Designing a minibinder for an antibiotic biosynthesis monooxygenase

The target, an antibiotic biosynthesis monooxygenase from Pseudomonadota: MIHVIAIITAKPGKRAEILKNFKDNVPAVHAEKGCIEYGATVDVEGGPFAKFGPDTFVVVEKWETMEDLKAHGASEHMKAYGAKNKDLVANRAVHVLSPA

The starting binder, 71 residues long: DEEESSEEESEEEERERKLRLFFELMAKLFAQFEERYREFRANGDGDVEEFRQYARYFIRRMRRIHRSIFQ

Backbone model:
């Protein structure tokens, strides 16, 4: 079991466009071998919680194995998704995690 | 041909595109299921509960893909 937290910060005003591209790509990712969870999240409204901000979204993922995650990163649909977002992303911070 | 790359799809064109995508992705899932079944059989059919858990997971994957394309 591999967990991934990918913190994606869009250029100002571009988060919605990246999220549309993300949504269009989700079915292909869900069809990958070993994909257990793959979805985008944003800050909840309100509350006392720390926030990433209006330009940021977080991809929360679970993969059966590291090999499956590596194949995901090398897939043609991820390449195409990356190309669509080439000039929209300001920053990416990807954390690959094991269960404690 | 250019109609498929335009910014404005008809409802019929969108439906046909989604159906094609759905069947392409289902073919990938079934190939994965076949591989996992062969592995189960190669290991002497000894872990039936593990394979049952995989089968439930496989059904959940099909439902997620359908939802992500059509909803």
């Amino acid at each position: 079991m591999i967990h991934v937290i990918a913190i994606i910060t869009a250029k100002p005003g571009k988060r919605a466009e990246i999220l549309k591209n993300f949504k269009d790509n989700v079915p292909a990712v869900h069809a990958e071998k070993g994909c257990i969870e793959y979805g985008a999240t944003v800050d909840v409204e309100g509350g006392p919680f720390a926030k990433f901000g209006p330009d940021t979204f977080v991809v929360v993922e679970k993969w059966e194995t590291m090999e499956d995650l590596k194949a995901h990163g090398a897939s043609e649909h991820m390449k195409a998704y990356g190309a669509k977002n080439k000039d929209l992303v300001a920053n990416r911070a990807v954390h690959v995690l094991s269960p404690a | 041909d250019e109609e498929e790359s335009s910014e404005e799809e008809s409802e019929e064109e969108e439906r046909e595109r989604k159906l094609r995508l759905f069947f392409e992705l289902m073919a990938k899932l079934f190939a994965q299921f076949e591989e996992r079944y062969r592995e189960f059989r190669a290991n002497g059919d000894g872990d039936v509960e593990e394979f049952r858990q995989y089968a439930r997971y496989f059904i959940r994957r099909m439902r997620r893909i359908h939802r992500s394309i059509f909803q």

The site runs from a target helix (P27, A28, H30, A31) through a loop (E32 to C35) into a strand (I36, E37), with E64 on another loop. From the binder's second helix, L25 and L29 lie against the target helix, Q32 reaches the start of the loop, and R36 pairs with target E64. From its third helix, Y57, R61 and R64 hydrogen-bond to target backbone, while I65, S68 and I69 rest on the target helix.

All structures and binding outcomes here are computed, not measured. Each mutant is built on the incumbent, the best design so far.

Problem. Is the L25F/Q32F mutant predicted to bind worse than the starting design?

Solution. Yes, far worse. Binder L25 lies against target P27, A28 and A31, while Q32 hydrogen-bonds to the A31 backbone and touches K33. Phenylalanine adds bulk at both positions and cannot make that bond. The mutant has no reliable placement, and either mutation could be responsible.

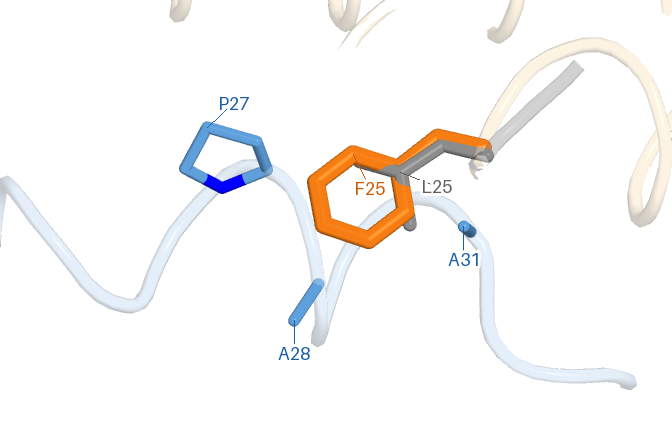
L25F beside target P27, A28 and A31, with the old side chain gray, the new one orange and target residues blue. These views use one predicted model apiece and draw its polar contacts as dashes; some don't hold up in repeat predictions, and the text doesn't count them.

Problem. Is predicted binding lost with Q32E/R61E?

Solution. Yes, it declines. Binder Q32 and R61 both donate hydrogen bonds to target backbone, at A31 and, for R61, also E32. Glutamate cannot normally donate, which may explain why no convincing complex emerges.

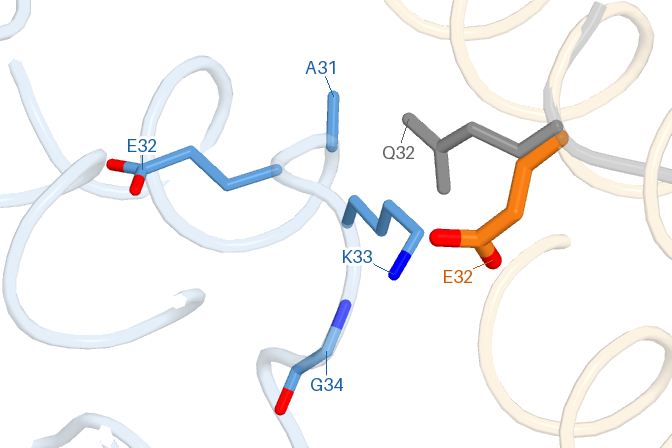
Q32E, overlaid on the incumbent's pose, near target A31, E32, K33 and G34.

Problem. In which direction does A27G/F30A push modelled binding?

Solution. Nowhere; it stays about level, and the starting design remains. Neither binder position keeps a steady contact with the target, before or after.

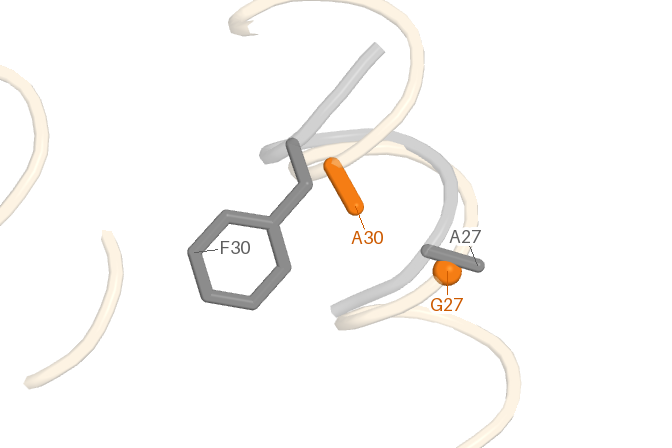
A27G/F30A, with no target residue near enough to draw.

Problem. With L25P/R36P, is computed binding tightened or loosened?

Solution. Greatly loosened, by the look of it. The mutant gives up the leucine on the target helix and the arginine that forms a salt bridge with target E64, and its position becomes uncertain. Two prolines may also disrupt the binder's second helix.

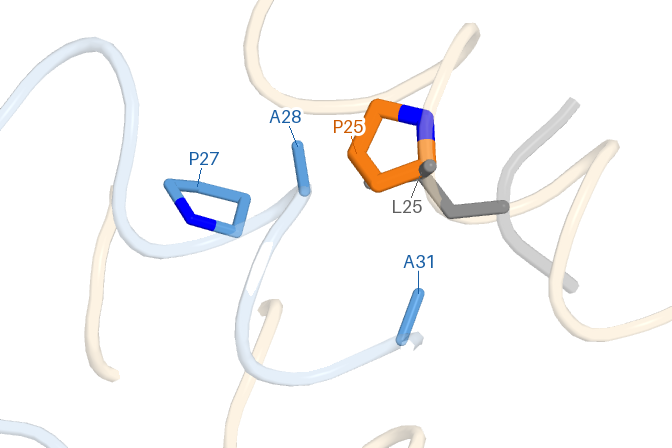
L25P beside target P27, A28 and A31.

Problem. Suppose L25M/I65T were present. Would we expect a poorer binder?

Solution. Yes, a poorer one. Binder L25 and I65 both cover target A31, and I65 also meets H30. Flexible methionine and smaller, polar threonine may cover this patch less well, though no dependable structure shows it.

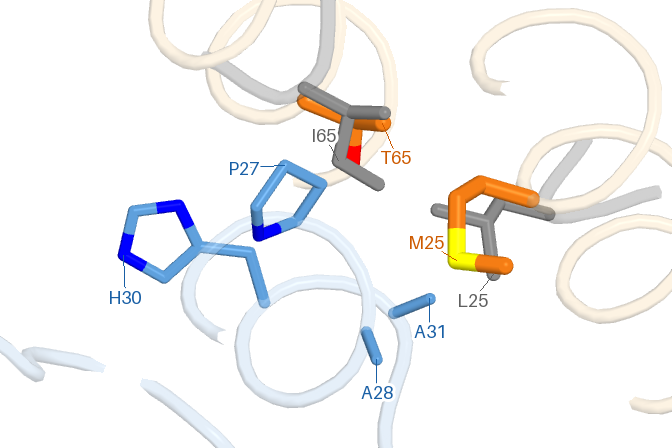
L25M/I65T beside target P27, A28, H30 and A31.

Problem. After A55L/S68T, how well is the design predicted to bind?

Solution. About as well as before, so neither mutation is kept. Binder position 55 makes no lasting contact with the target as either alanine or leucine. Binder S68 rests on target P27, and threonine, with its extra methyl group, also reaches target V26. The added contact brings no evident gain in this mutant.

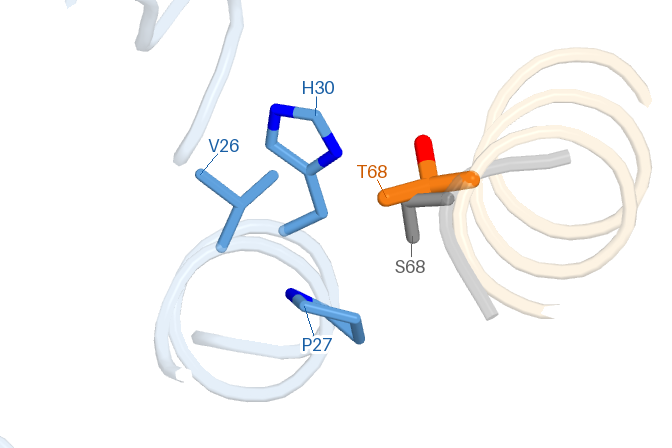
S68T beside target V26, P27 and H30.

Problem. Is the R61K/R64N mutant predicted to bind worse than the incumbent?

Solution. No, better, and this mutant becomes the incumbent. Binder R61 bonds to the backbone of target A31 and E32, whereas K61 bonds to that of H30, E32 and C35. Lysine's compact charged tip may suit this cluster of carbonyls. Binder N64 still touches target H30 but gives up arginine's backbone bonds to C35 and I36 and its salt bridge with E37. The two mutations' contributions cannot be separated here.

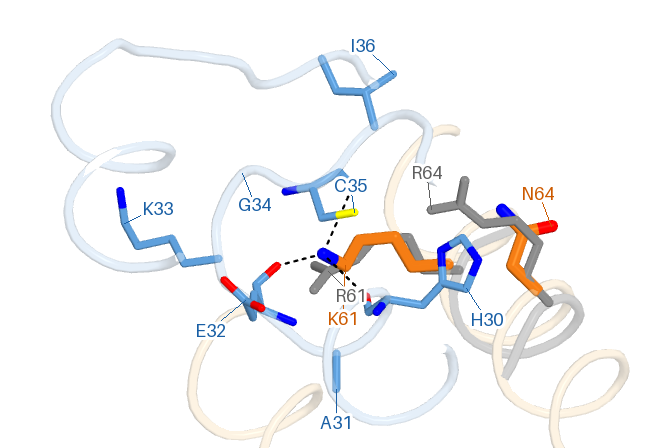
R61K/R64N beside the target stretch from H30 to I36.

Problem. Is modelled binding lost with N64T?

Solution. No, it improves, so T64 is carried forward with K61. Both asparagine and threonine lean on target H30, and the contacts do not explain the gain. Threonine's methyl group might sit more comfortably against the ring.

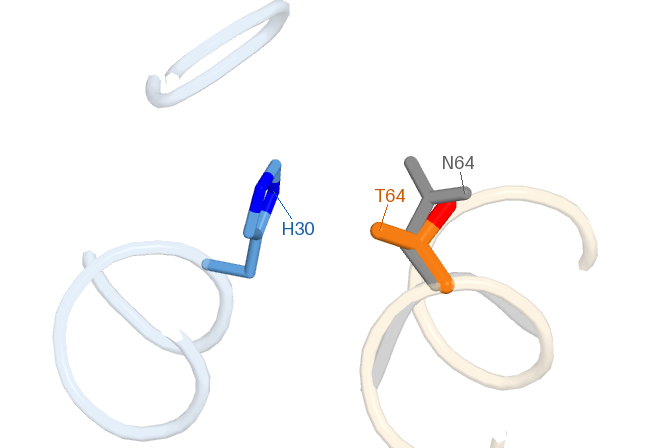
N64T beside target H30.

Problem. In which direction does L25I/L29Y push predicted binding?

Solution. Sharply downward. Both binder leucines meet target A31, and without them the binder finds no clear position. Isoleucine's branching near the backbone or tyrosine's large ring may fit poorly around that small residue.

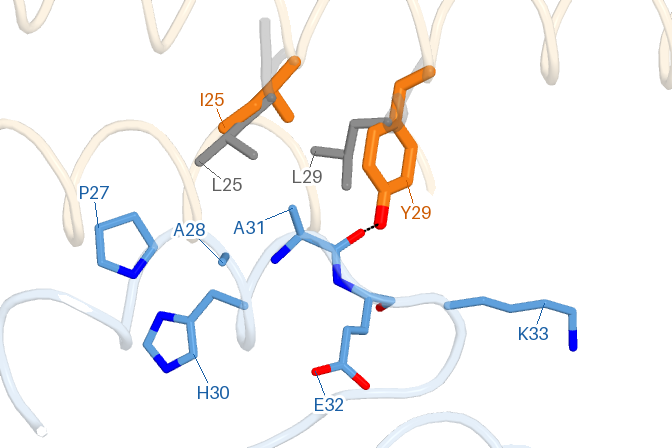
L25I/L29Y near target P27, A28 and H30 to K33.

Problem. With Y57I/S68A, is computed binding tightened or loosened?

Solution. Greatly tightened, and both mutations join the incumbent. Binder I57 keeps tyrosine's contact with target I36 but drops its bond to the C35 backbone. Binder A68, like serine, touches target P27. Elsewhere, binder R60 gains a bond to the target I36 backbone, and binder I65 now reaches target P27. Smaller nonpolar side chains may let the third helix settle more snugly, though neither mutation can take sole credit.

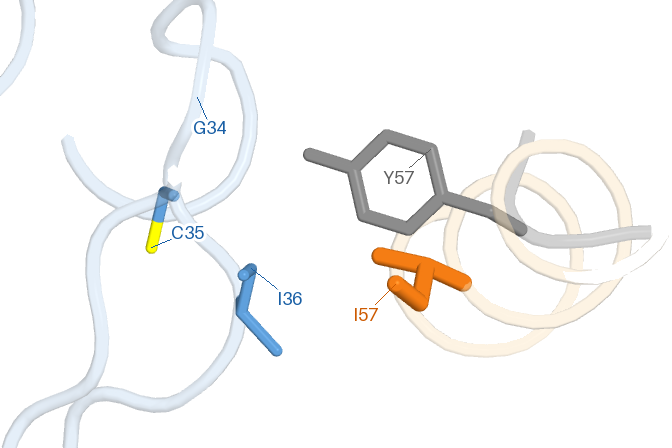
Y57I beside target G34, C35 and I36.

Problem. Suppose I57F were present. Would we expect a poorer binder?

Solution. Yes, a poorer one, so I57 stays. Phenylalanine still touches target I36, but binder R60 loses its backbone bond and binder I65 loses target P27. Both contacts are also missing with tyrosine, suggesting that an aromatic ring here shifts the helix.

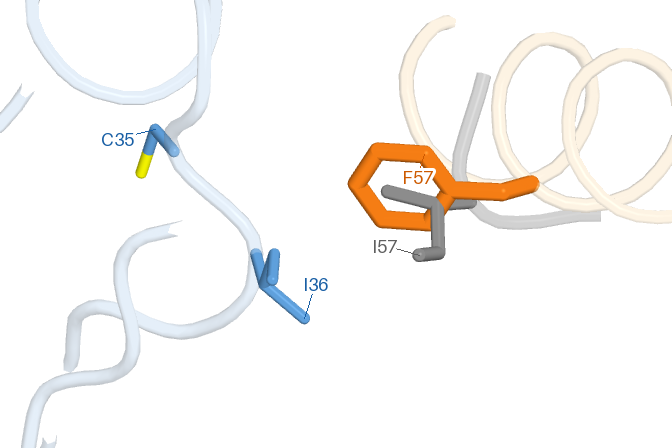
I57F beside target C35 and I36.

Problem. After K61R, how well is the design predicted to bind?

Solution. Far less well than before. Arginine keeps the backbone bonds to target H30, E32 and C35 but lacks the close packing that lysine now makes against H30 and C35. Binder L25 also loses target A28, although binder R60 gains a salt bridge with target E37. With charge and bonding partners preserved at position 61, shape probably makes the difference.

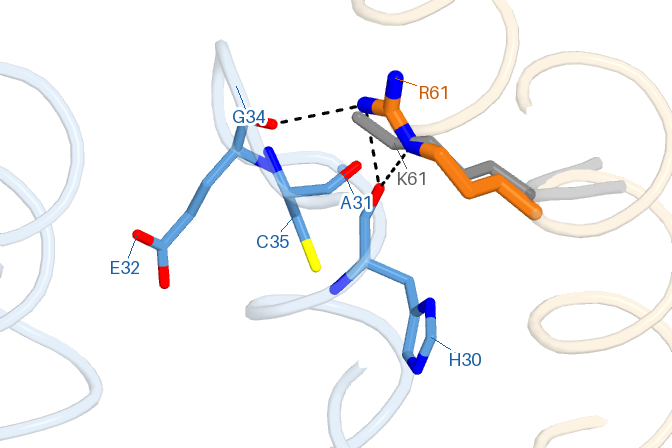
K61R among target H30, A31, E32, G34 and C35.

Problem. Is the K61L mutant predicted to bind worse than the incumbent?

Solution. Yes, far worse. Leucine has no way to replace lysine's hydrogen bonds to the target backbone, a likely reason that the mutant cannot be placed with confidence.

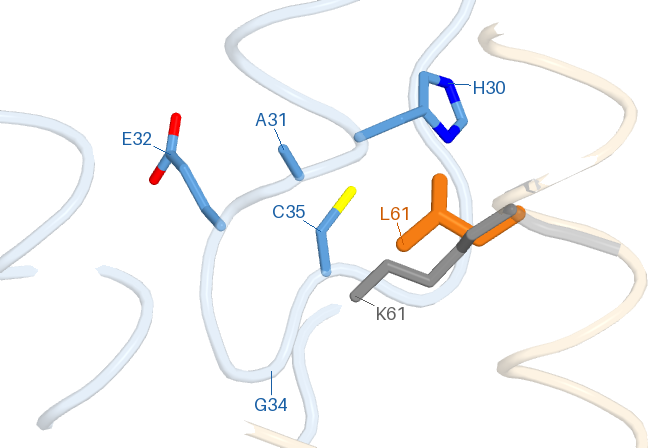
K61L, overlaid on the incumbent's pose, among target H30, A31, E32, G34 and C35.

Problem. Is modelled binding lost with R60L/T64R?

Solution. Yes, it declines. Binder L60 loses arginine's bond to the target I36 backbone and makes no lasting contact. Binder R64 picks up a bond to that same residue's backbone while still touching target H30. The contacts look like an even trade and leave the decline unexplained.

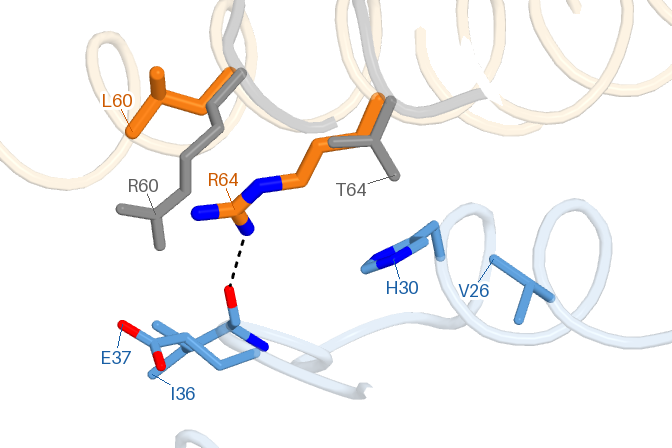
R60L/T64R near target V26, H30, I36 and E37.

Problem. In which direction does L25I/K61N push predicted binding?

Solution. Steeply downward, and no trustworthy pose remains. Asparagine may be too short to reach the target carbonyls that lysine binds, and it lacks the charge. Isoleucine may also disturb the fit against target P27, A28 and A31.

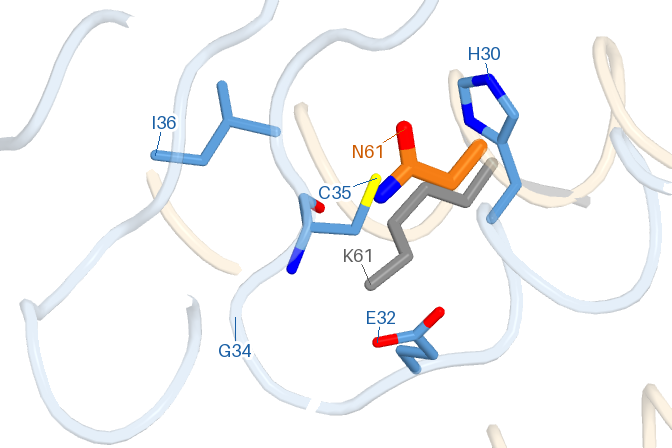
K61N, overlaid on the incumbent's pose, near target H30, E32, G34, C35 and I36.

Problem. With Q32W, is computed binding tightened or loosened?

Solution. Greatly loosened, it seems. Binder Q32 bonds to the target A31 backbone and lies against K33. Tryptophan is probably too bulky and rigid to do the same, and the mutant settles into no clear arrangement.

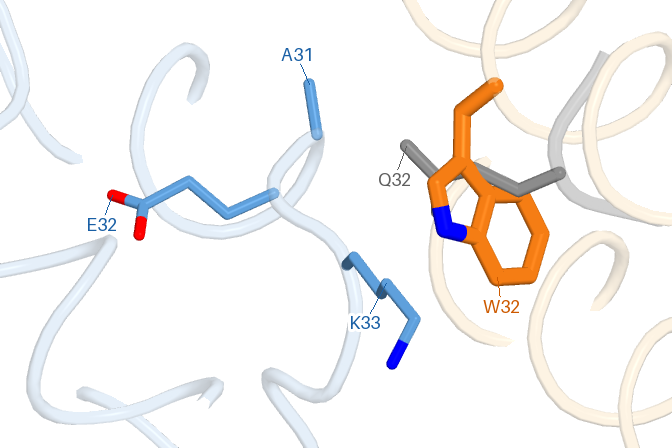
Q32W beside target A31, E32 and K33.

The best design overall carries Y57I/R61K/R64T/S68A. It is predicted to bind far better than the start, with a confidently modelled interface.

Its sequence: DEEESSEEESEEEERERKLRLFFELMAKLFAQFEERYREFRANGDGDVEEFRQYARIFIRKMRTIHRAIFQ

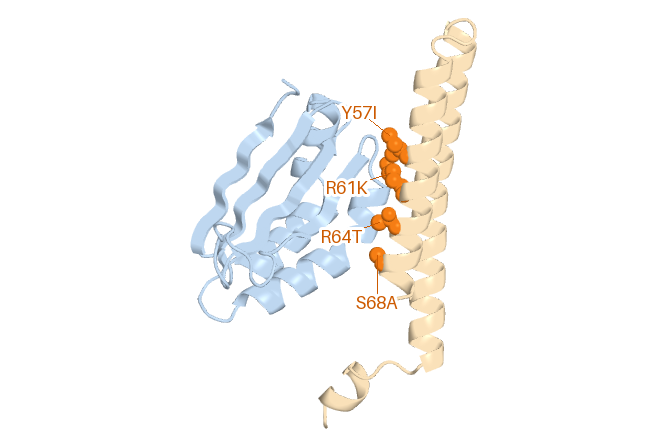
The final complex, with the target pale blue, the binder pale orange and the side chains that differ from the start as orange spheres.

The predictions favor a binder that covers the target helix with aliphatic side chains and offers hydrogen-bond donors to the neighboring backbone. The clearest preference is for lysine at binder position 61, bonding to target H30, E32 and C35; even arginine is a poor substitute. On the same helix, they favor isoleucine at 57 against target I36 and threonine over asparagine at 64 against target H30. The best design also uses R60 to bond to the target I36 backbone, and I65, A68 and I69 to cover target P27. Position 68 appears to tolerate several small residues.

On the binder's second helix, the predictions favor keeping L25 and L29 around target A31, Q32 at that residue's backbone, and R36 opposite target E64, although of these only Q32 is tested alone. They argue against aromatic rings at binder positions 32 and 57 and against replacing K61. Less directly, paired mutations warn against reshaping the two leucines, putting acids in place of hydrogen-bond donors, and introducing prolines into the helix.